# A nanobody against the helical face of Avd

A histidine sits at the centre of this site on Avd, a diversity-generating retroelement protein from Aliarcobacter, amid helices bearing leucines, lysines and acidic side chains. The binder was a 121-residue nanobody. Every structure and binding outcome described here came from prediction, and none was measured.

Target sequence: MENRYFLIEKKIKDLISYINIYSKHLPKHEKYVLGEKLRRLSYEILELAITVNKKVFKKTDLTQLNIKHEILRQLVEVSYDLGYVDKVQRYHHLSLLIDELGKMIGSWIKKLPKSGEN

Starting nanobody: EVQLVESGGGTVQPGGSLRLSCEVSGTGFSIFTMGWDRQAPGKQRELVATISSSDTTRYADSVKGRFAISRDKDKNTVYLEMNNLKPEDTAVYYCDVLVRYYPSGSIDLSWGQGTQVTVSS

Predicted structure:
């Protein structure tokens, strides 16, 4: 028996930890705007993952989790495209963690029963 | 403290292959991710490839299909297999890691001294 949720929870908490550090390296004016948005979004991702795990009917909240994950990816890319990152490796390692979580969310979605298959 | 030692660089002809290795050693940390970046003369440092503890990977578009990143978690070693090398791949290649130190909890990006790869006819 596989505990997919435990692995996802761990990866989300690792992501939260690194986003906190990533945000500290943003320009001063963005620490409290973009940095705060990234941190808040990462916390919302954890909340949604917990909600999906606790609910019988998971599709709506798992869809929201997937949406929040994509918003996170896009905002991190914006921080890189706008030149806010002092070391390009910080962005690339964060992008890797985001990709890793995305694969896990996608696998979780694929395990849901398809609607209308009867 | 994290210590990184790259090896495997050298000179090859176009179309040739090289395998880079990076051994990560020390105590009091856990590894989040490992990777390779490179810097050619007069250019900015750029991504080559990264790999996570669950073997999720990212590659620069310029190396996709030619380079492969892998790791040996028993040895804390990351590898870069470089195939079909081109003159534009000439650069110093750096191993880098993202780690969390204990007990402080501080997070730091570290990289090694680099290894030269030269592709010339």
């Amino acid at each position: 028996m596989e505990n997919r949720y435990f692995l996802i929870e761990k990866k989300i908490k690792d992501l939260i930890s690194y986003i906190n550090i990533y945000s500290k390296h943003l320009p001063k004016h963005e620490k409290y705007v973009l940095g705060e948005k990234l941190r808040r979004l990462s916390y919302e991702i954890l909340e949604l993952a917990i909600t999906v795990n606790k609910k019988v009917f998971k599709k709506t909240d798992l869809t929201q989790l997937n949406i929040k994950h994509e918003i996170l990816r896009q905002l991190v890319e914006v921080s890189y495209d706008l030149g806010y990152v002092d070391k390009v490796q910080r962005y690339h390692h964060l992008s890797l963690l985001i990709d890793e979580l995305g694969k896990m969310i996608g696998s979780w979605i694929k395990k849901l029963p398809k609607s209308g298959e009867n | 403290e994290v210590q990184l030692v790259e090896s495997g660089g050298g000179t090859v002809q176009p179309g040739g292959s090289l395998r880079l290795s990076c051994e990560v050693s020390g105590t009091g940390f856990s590894i989040f991710t490992m990777g390779w970046d490179r810097q050619a003369p007069g250019k900015q440092r750029e991504l080559v490839a990264t790999i996570s503890s669950s073997d999720t990977t990212r590659y620069a578009d310029s190396v996709k299909g030619r380079f492969a990143i892998s790791r040996d978690k028993d040895k804390n070693t990351v590898y870069l297999e470089m195939n079909n090398l081109k003159p534009e791949d000439t650069a110093v290649y750096y191993c880098d890691v993202l780690v969390r130190y204990y007990p402080s909890g501080s997070i730091d990006l570290s990289w090694g001294q680099g290894t030269q790869v030269t592709v010339s006819s």

Residues are numbered sequentially along each chain, without an antibody numbering scheme. Each mutant was built from, and compared with, the working design, meaning the best one up to that point.

## The CDR2 and CDR3 contacts

Together, T57K in CDR2 and D96L and I107L in CDR3 appeared to compromise predicted binding severely. Binder D96 had rested against target Q89 and hydrogen-bonded to H93, the central histidine. Binder I107 had lain on target S17 and Y18, while T57 only grazed target L96. The mutant could not be placed reliably. Leucine cannot replace the aspartate's hydrogen bond, but no single mutation could be blamed, and the starting sequence remained the working design.

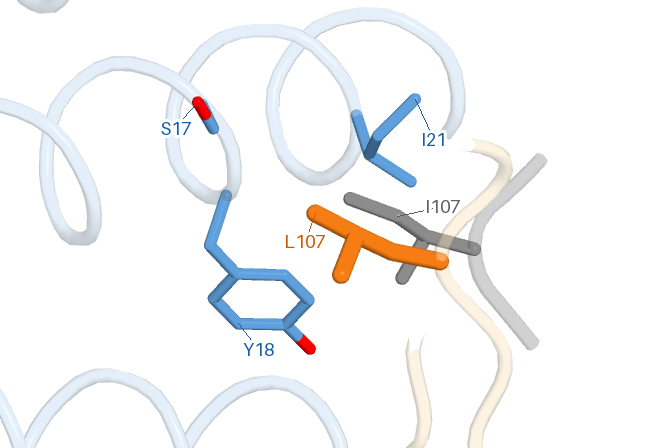
I107L near target S17, Y18 and I21, laid onto the earlier pose, with the old side chain gray, the new one orange and target residues blue. The close-ups each come from a single predicted structure, whose polar contacts are dashed; the text follows the consensus of the predictions, so the two can differ.

The CDR2 mutant S52T was predicted to bind far more weakly than the working design. The serine had touched target L96 and hydrogen-bonded to E100, whereas the threonine version had no dependable pose. Threonine keeps the hydroxyl, so its extra methyl group may have crowded the site or turned that hydroxyl away.

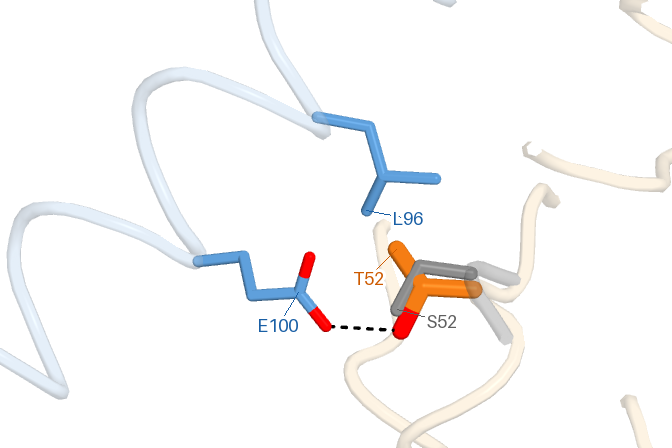
S52T beside target L96 and E100.

The L109Y form, altered in CDR3, was modelled as gripping the target far less tightly. The leucine had leaned on target Q89, and with tyrosine no trustworthy complex emerged. A long, rigid ring may not fit where the smaller aliphatic side chain did. Leucine stayed.

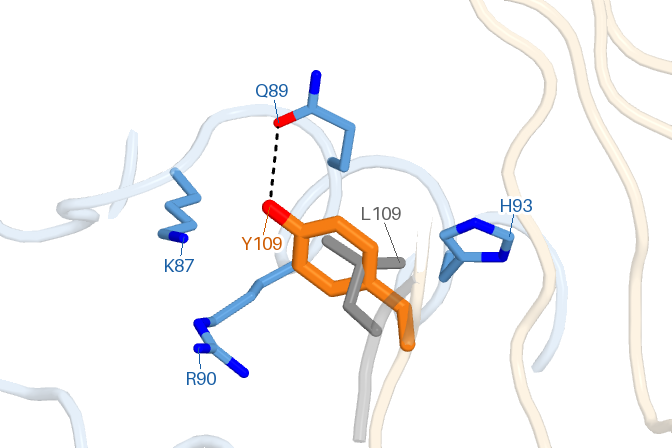
L109Y among target K87, Q89, R90 and H93.

The T56H substitution in CDR2 sharply reduced predicted affinity. The threonine had sat against target L96 and E100, but the mutant's placement was uncertain. A polar imidazole may be a poor cover for the leucine and the aliphatic stem of the glutamate, and it was not retained.

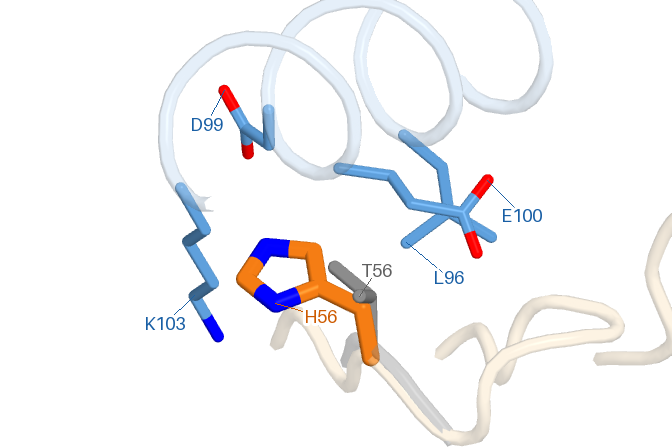
T56H on the earlier pose, with target L96, D99, E100 and K103.

For S30R in CDR1 combined with P103D and I107V in CDR3, the computed outcome was strongly negative. Neither binder S30 nor P103 had made a persistent contact, while I107 had covered target S17 and Y18. No reliable pose was found. Valine offers less nonpolar surface, and removing a proline can loosen a loop, but these possibilities were not separated. All three mutations were dropped.

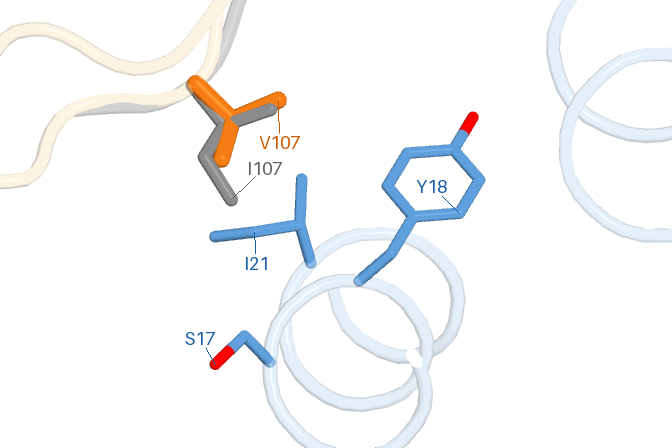
I107V on the earlier pose, near target S17, Y18 and I21.

The model suggested that T56I left recognition of the target about unchanged. Isoleucine preserved the threonine's contacts with target L96 and E100 and also reached K103, while binder L109 picked up target R90. This CDR2 position evidently did not need its hydroxyl and tolerated a nonpolar group. The added contacts brought no clear benefit, however, and threonine was kept.

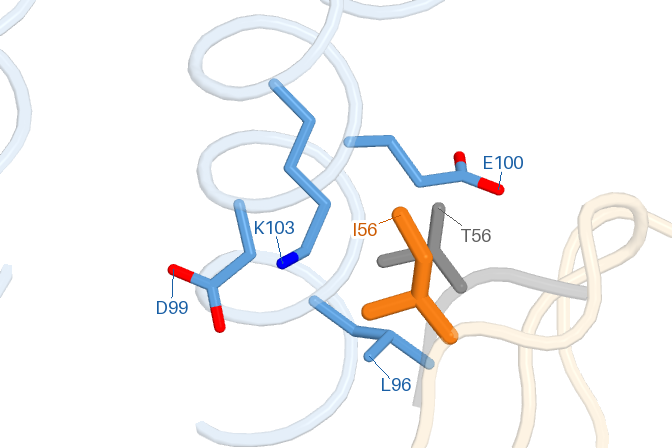
T56I with target L96, D99, E100 and K103.

## The central histidine and the flanking acidic residues

F32M, in CDR1, appeared to boost predicted binding. The phenylalanine had made no lasting contact, whereas methionine settled against target D14, and binder L109 gained contact with target R90. A flexible chain could plausibly reach a surface that the rigid ring missed. The R90 contact had also appeared with the neutral T56I, so it was an unlikely explanation on its own. This mutant became the working design.

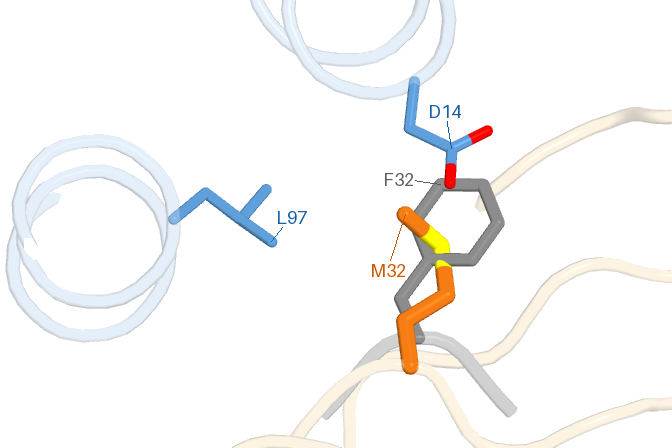
F32M near target D14 and L97.

Against this new working design, the CDR3 mutant D96Q was expected to bind far more weakly and was set aside. The aspartate's contact with target Q89 and hydrogen bond to H93 gave way to an unresolved binding mode. Glutamine can form hydrogen bonds, but it is longer and uncharged, which suggested that reach, charge or both mattered beside the histidine.

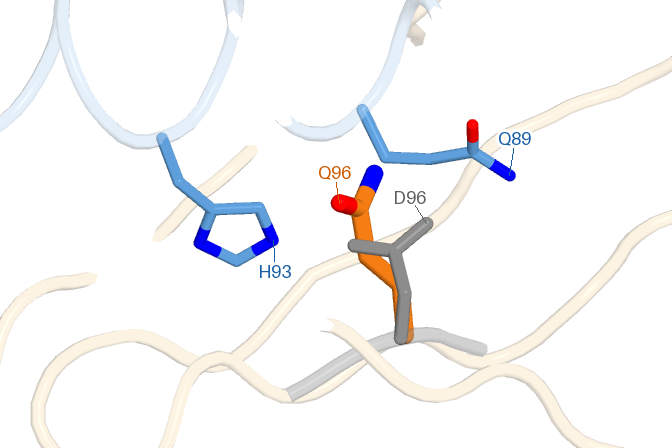
D96Q on the earlier pose, beside target Q89 and H93.

The S54I form was predicted to hold the target far less tightly. This CDR2 serine had donated a hydrogen bond to target E100, and the isoleucine mutant could not be docked with confidence. A branched hydrocarbon has nothing to offer a carboxylate and may also have crowded the loop.

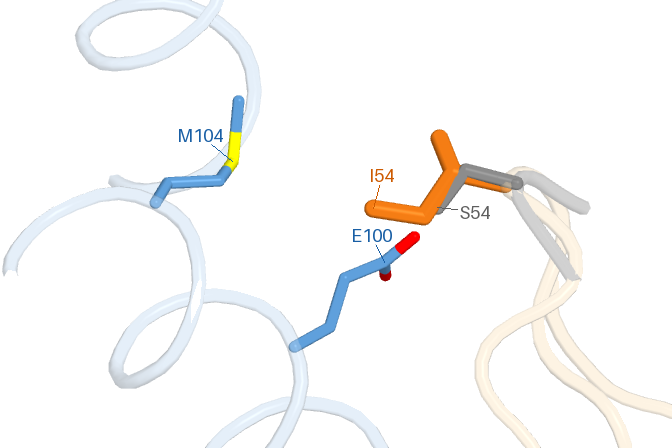
S54I on the earlier pose, near target E100 and M104.

At the same position, S54K lowered the modelled affinity. Lysine lay against target E100 without replacing the hydrogen bond or forming a salt bridge, and binder T50 lost contact with target L96. An opposite charge was therefore not enough. Both replacements pointed to a preference for a small hydroxyl side chain, and serine stayed.

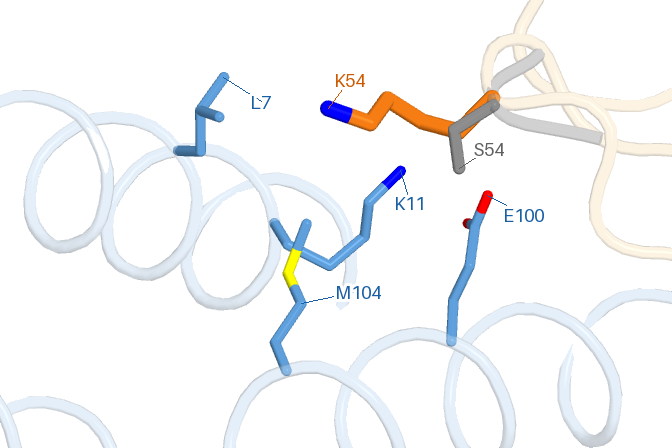
S54K among target L7, K11, E100 and M104.

The computed effect of T50P, T57S and R58D, all in CDR2, was strongly unfavorable. Binder R58 had lain along target S95 and L96 and formed a salt bridge with D99, but aspartate made no stable contact. Position 50 exchanged its contact with target L96 for a glancing one with H92, and position 57 lost its faint touch on L96. The pose shifted, separating binder R45 from target V88 and binder T56 from target K103. Charge reversal near D99 was a plausible cause, although proline could also have distorted the backbone. The set was rejected.

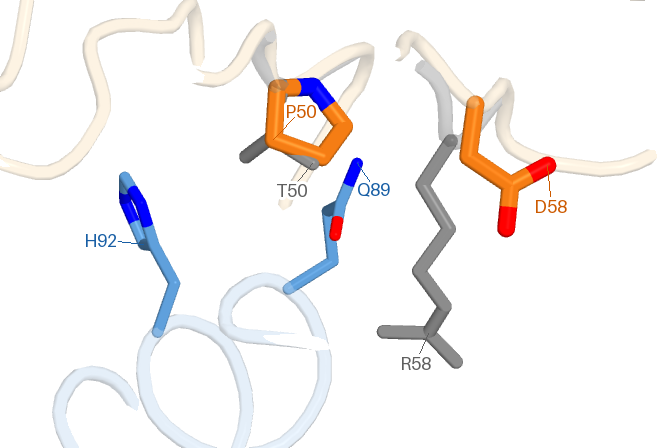
R58D and T50P with target Q89 and H92, the old binder laid onto the new pose.

The model suggested that T33R in CDR1, with D96E and L109V in CDR3, hindered recognition. Binder T33 and D96 had both hydrogen-bonded to target H93, with T33 also touching L96 and L97, and binder L109 had lain against target Q89, R90 and H93. The mutant adopted a different pose, in which R33 formed salt bridges with target E77 and D99, E96 hydrogen-bonded to target H92, and V109 met target D99. These new pairings apparently did not make up for the arrangement around H93, and none of the mutations was kept.

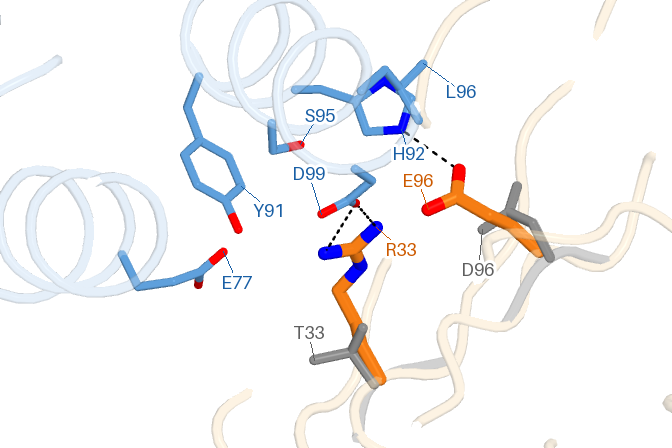
T33R and D96E with target E77, Y91, H92, S95, L96 and D99, the old binder laid onto the new pose.

I51F, in CDR2, appeared to be highly damaging to predicted binding. The isoleucine had only brushed target L96, yet the mutant had no credible pose, so direct contacts did not explain the result. This position commonly faces the nanobody core, where a ring might disturb the loop's support. Isoleucine was retained.

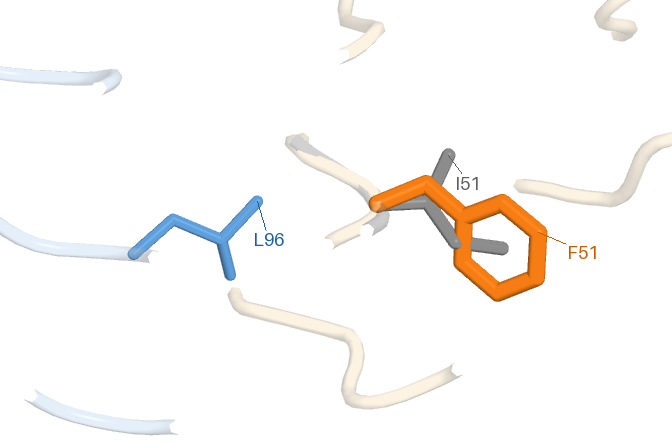
I51F on the earlier pose, near target L96.

## The lysine pair and the L96 surface

The mutant combining G28S and T33S in CDR1 with S53D in CDR2 was predicted to bind far more tightly and became the working design. Binder S53 had hydrogen-bonded to target K11 at the start but had no stable partner in the F32M background. Aspartate formed salt bridges with target K10 and K11, despite lying near the like charges of D14 and E100. Binder S33 kept the hydrogen bond to target H93 while giving up the threonine's packing against H93, L96 and L97, and position 28 made no steady contact before or after.

Elsewhere, binder S54 and R58 gained hydrogen bonds to target K11 and S95, respectively, and binder R45 left target V88. Pairing with the lysines was the most plausible source of the gain, although S53D was never tested alone.

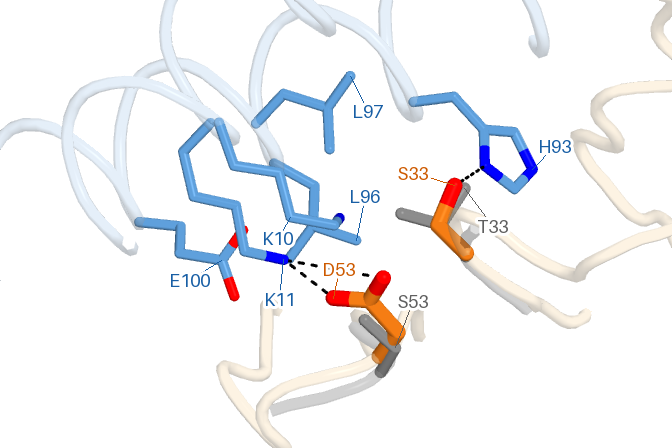
T33S and S53D with target K10, K11, H93, L96, L97 and E100.

The revertant S33T was modelled as gripping the target about as tightly. Threonine kept the hydrogen bond to target H93 and restored packing against H93, L96 and L97. Binder R45 and I107 gained target V88 and I21, respectively, while binder L98 lost H93. The methyl group thus seemed dispensable, and T33S was unlikely to have driven the preceding gain. Serine was carried forward.

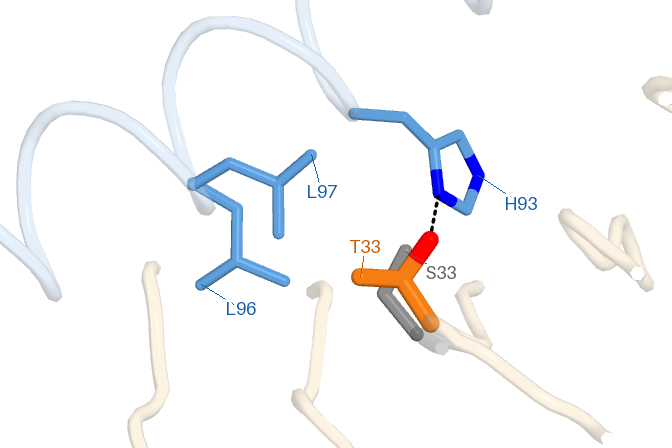
S33T beside target H93, L96 and L97.

The T56F substitution enhanced predicted affinity and entered the working design. Threonine at this CDR2 position had been touching target L96, E100 and K103. Phenylalanine kept those contacts and extended to D99, while binder I107 gained target I21. A broad nonpolar ring probably covered the leucine and the stems of its charged neighbours more fully. That reading fitted the neutral isoleucine and the unfavorable, more polar histidine, although both were tested in an earlier background.

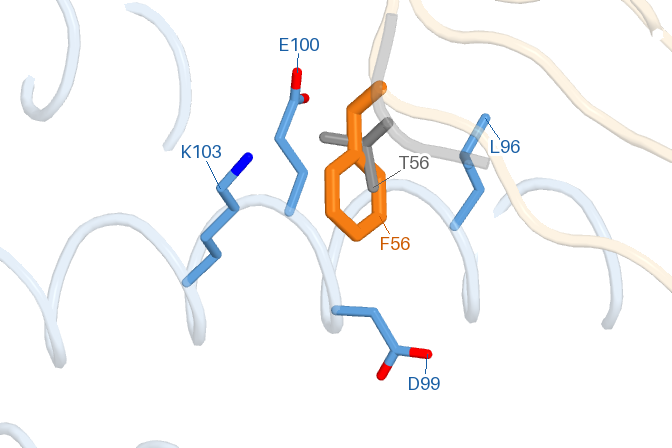
T56F with target L96, D99, E100 and K103.

For I51W in CDR2, the computed outcome was negative. Like isoleucine, tryptophan scarcely reached target L96. Binder S54 gained a hydrogen bond to target E100, but binder S52 lost L96 and binder I107 lost target Y18 and I21. As with phenylalanine, the ring may have acted indirectly through the nanobody's own structure, though why the larger one cost less was unclear. Isoleucine stayed.

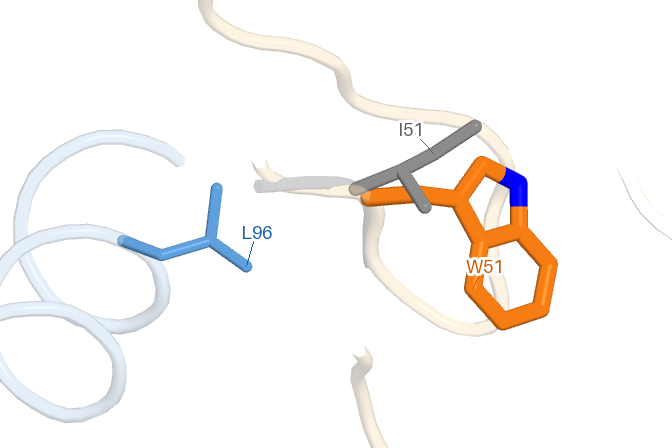
I51W near target L96.

The model suggested that D53Y and R58Y in CDR2, with D96N in CDR3, greatly hindered recognition. Binder Y53 lost the salt bridges to target K10 and K11 and found no stable partner. Binder Y58 only skimmed target L96, forfeiting the arginine's hydrogen bond to S95 and salt bridge with D99. Binder N96 still hydrogen-bonded to target H93 but no longer rested on Q89. The pose shifted, and binder L109 lost target R90 and H93. Lost charge pairing was a likely cause, but the mutations could not be judged individually, and all were discarded.

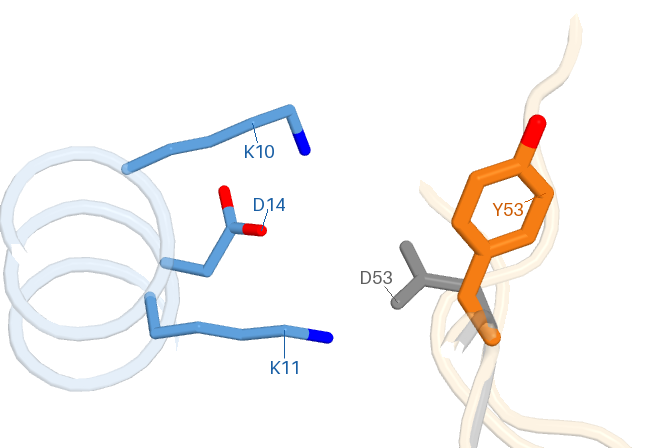
D53Y near target K10, K11 and D14.

## The interface as a whole

The best design carried G28S, F32M, T33S, S53D and T56F. It was predicted to bind far better than the starting nanobody, through a confidently modelled interface.

Final nanobody: EVQLVESGGGTVQPGGSLRLSCEVSGTSFSIMSMGWDRQAPGKQRELVATISDSDFTRYADSVKGRFAISRDKDKNTVYLEMNNLKPEDTAVYYCDVLVRYYPSGSIDLSWGQGTQVTVSS

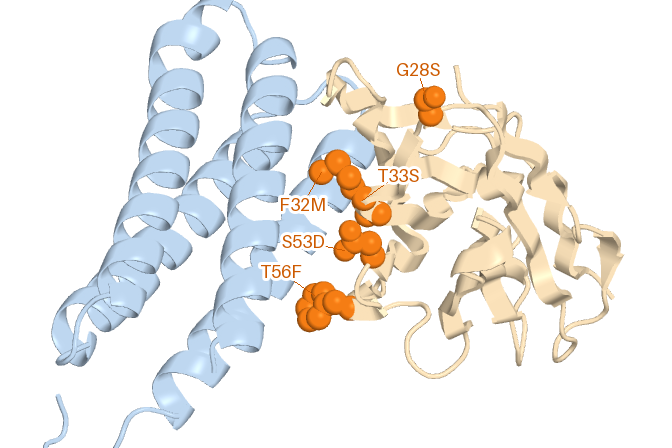
The final complex, with the target pale blue, the binder pale orange and side chains that differ from the start shown as orange spheres.

The predictions favored short polar side chains around target H93, namely serine or threonine at binder position 33 and aspartate at 96. In CDR2, the preferred design matched charges on either side of target L96, with D53 facing target K10 and K11 and R58 facing target D99, although both were varied only alongside other mutations. Serines at binder positions 52 and 54 supplied hydrogen bonds to target E100 and K11, respectively.

Nonpolar coverage was favored from phenylalanine at binder position 56, over target L96 and its charged neighbours, and from methionine at 32, against target D14. The retained CDR3 residues I107 and L109 covered the target surfaces around Y18 and Q89.

The predictions argued against larger side chains at binder positions 52 and 54, aromatic rings at 51, histidine at 56, glutamine at 96 and tyrosine at 109. They also disfavored combinations that removed the CDR2 salt bridges or drew the binder away from target H93.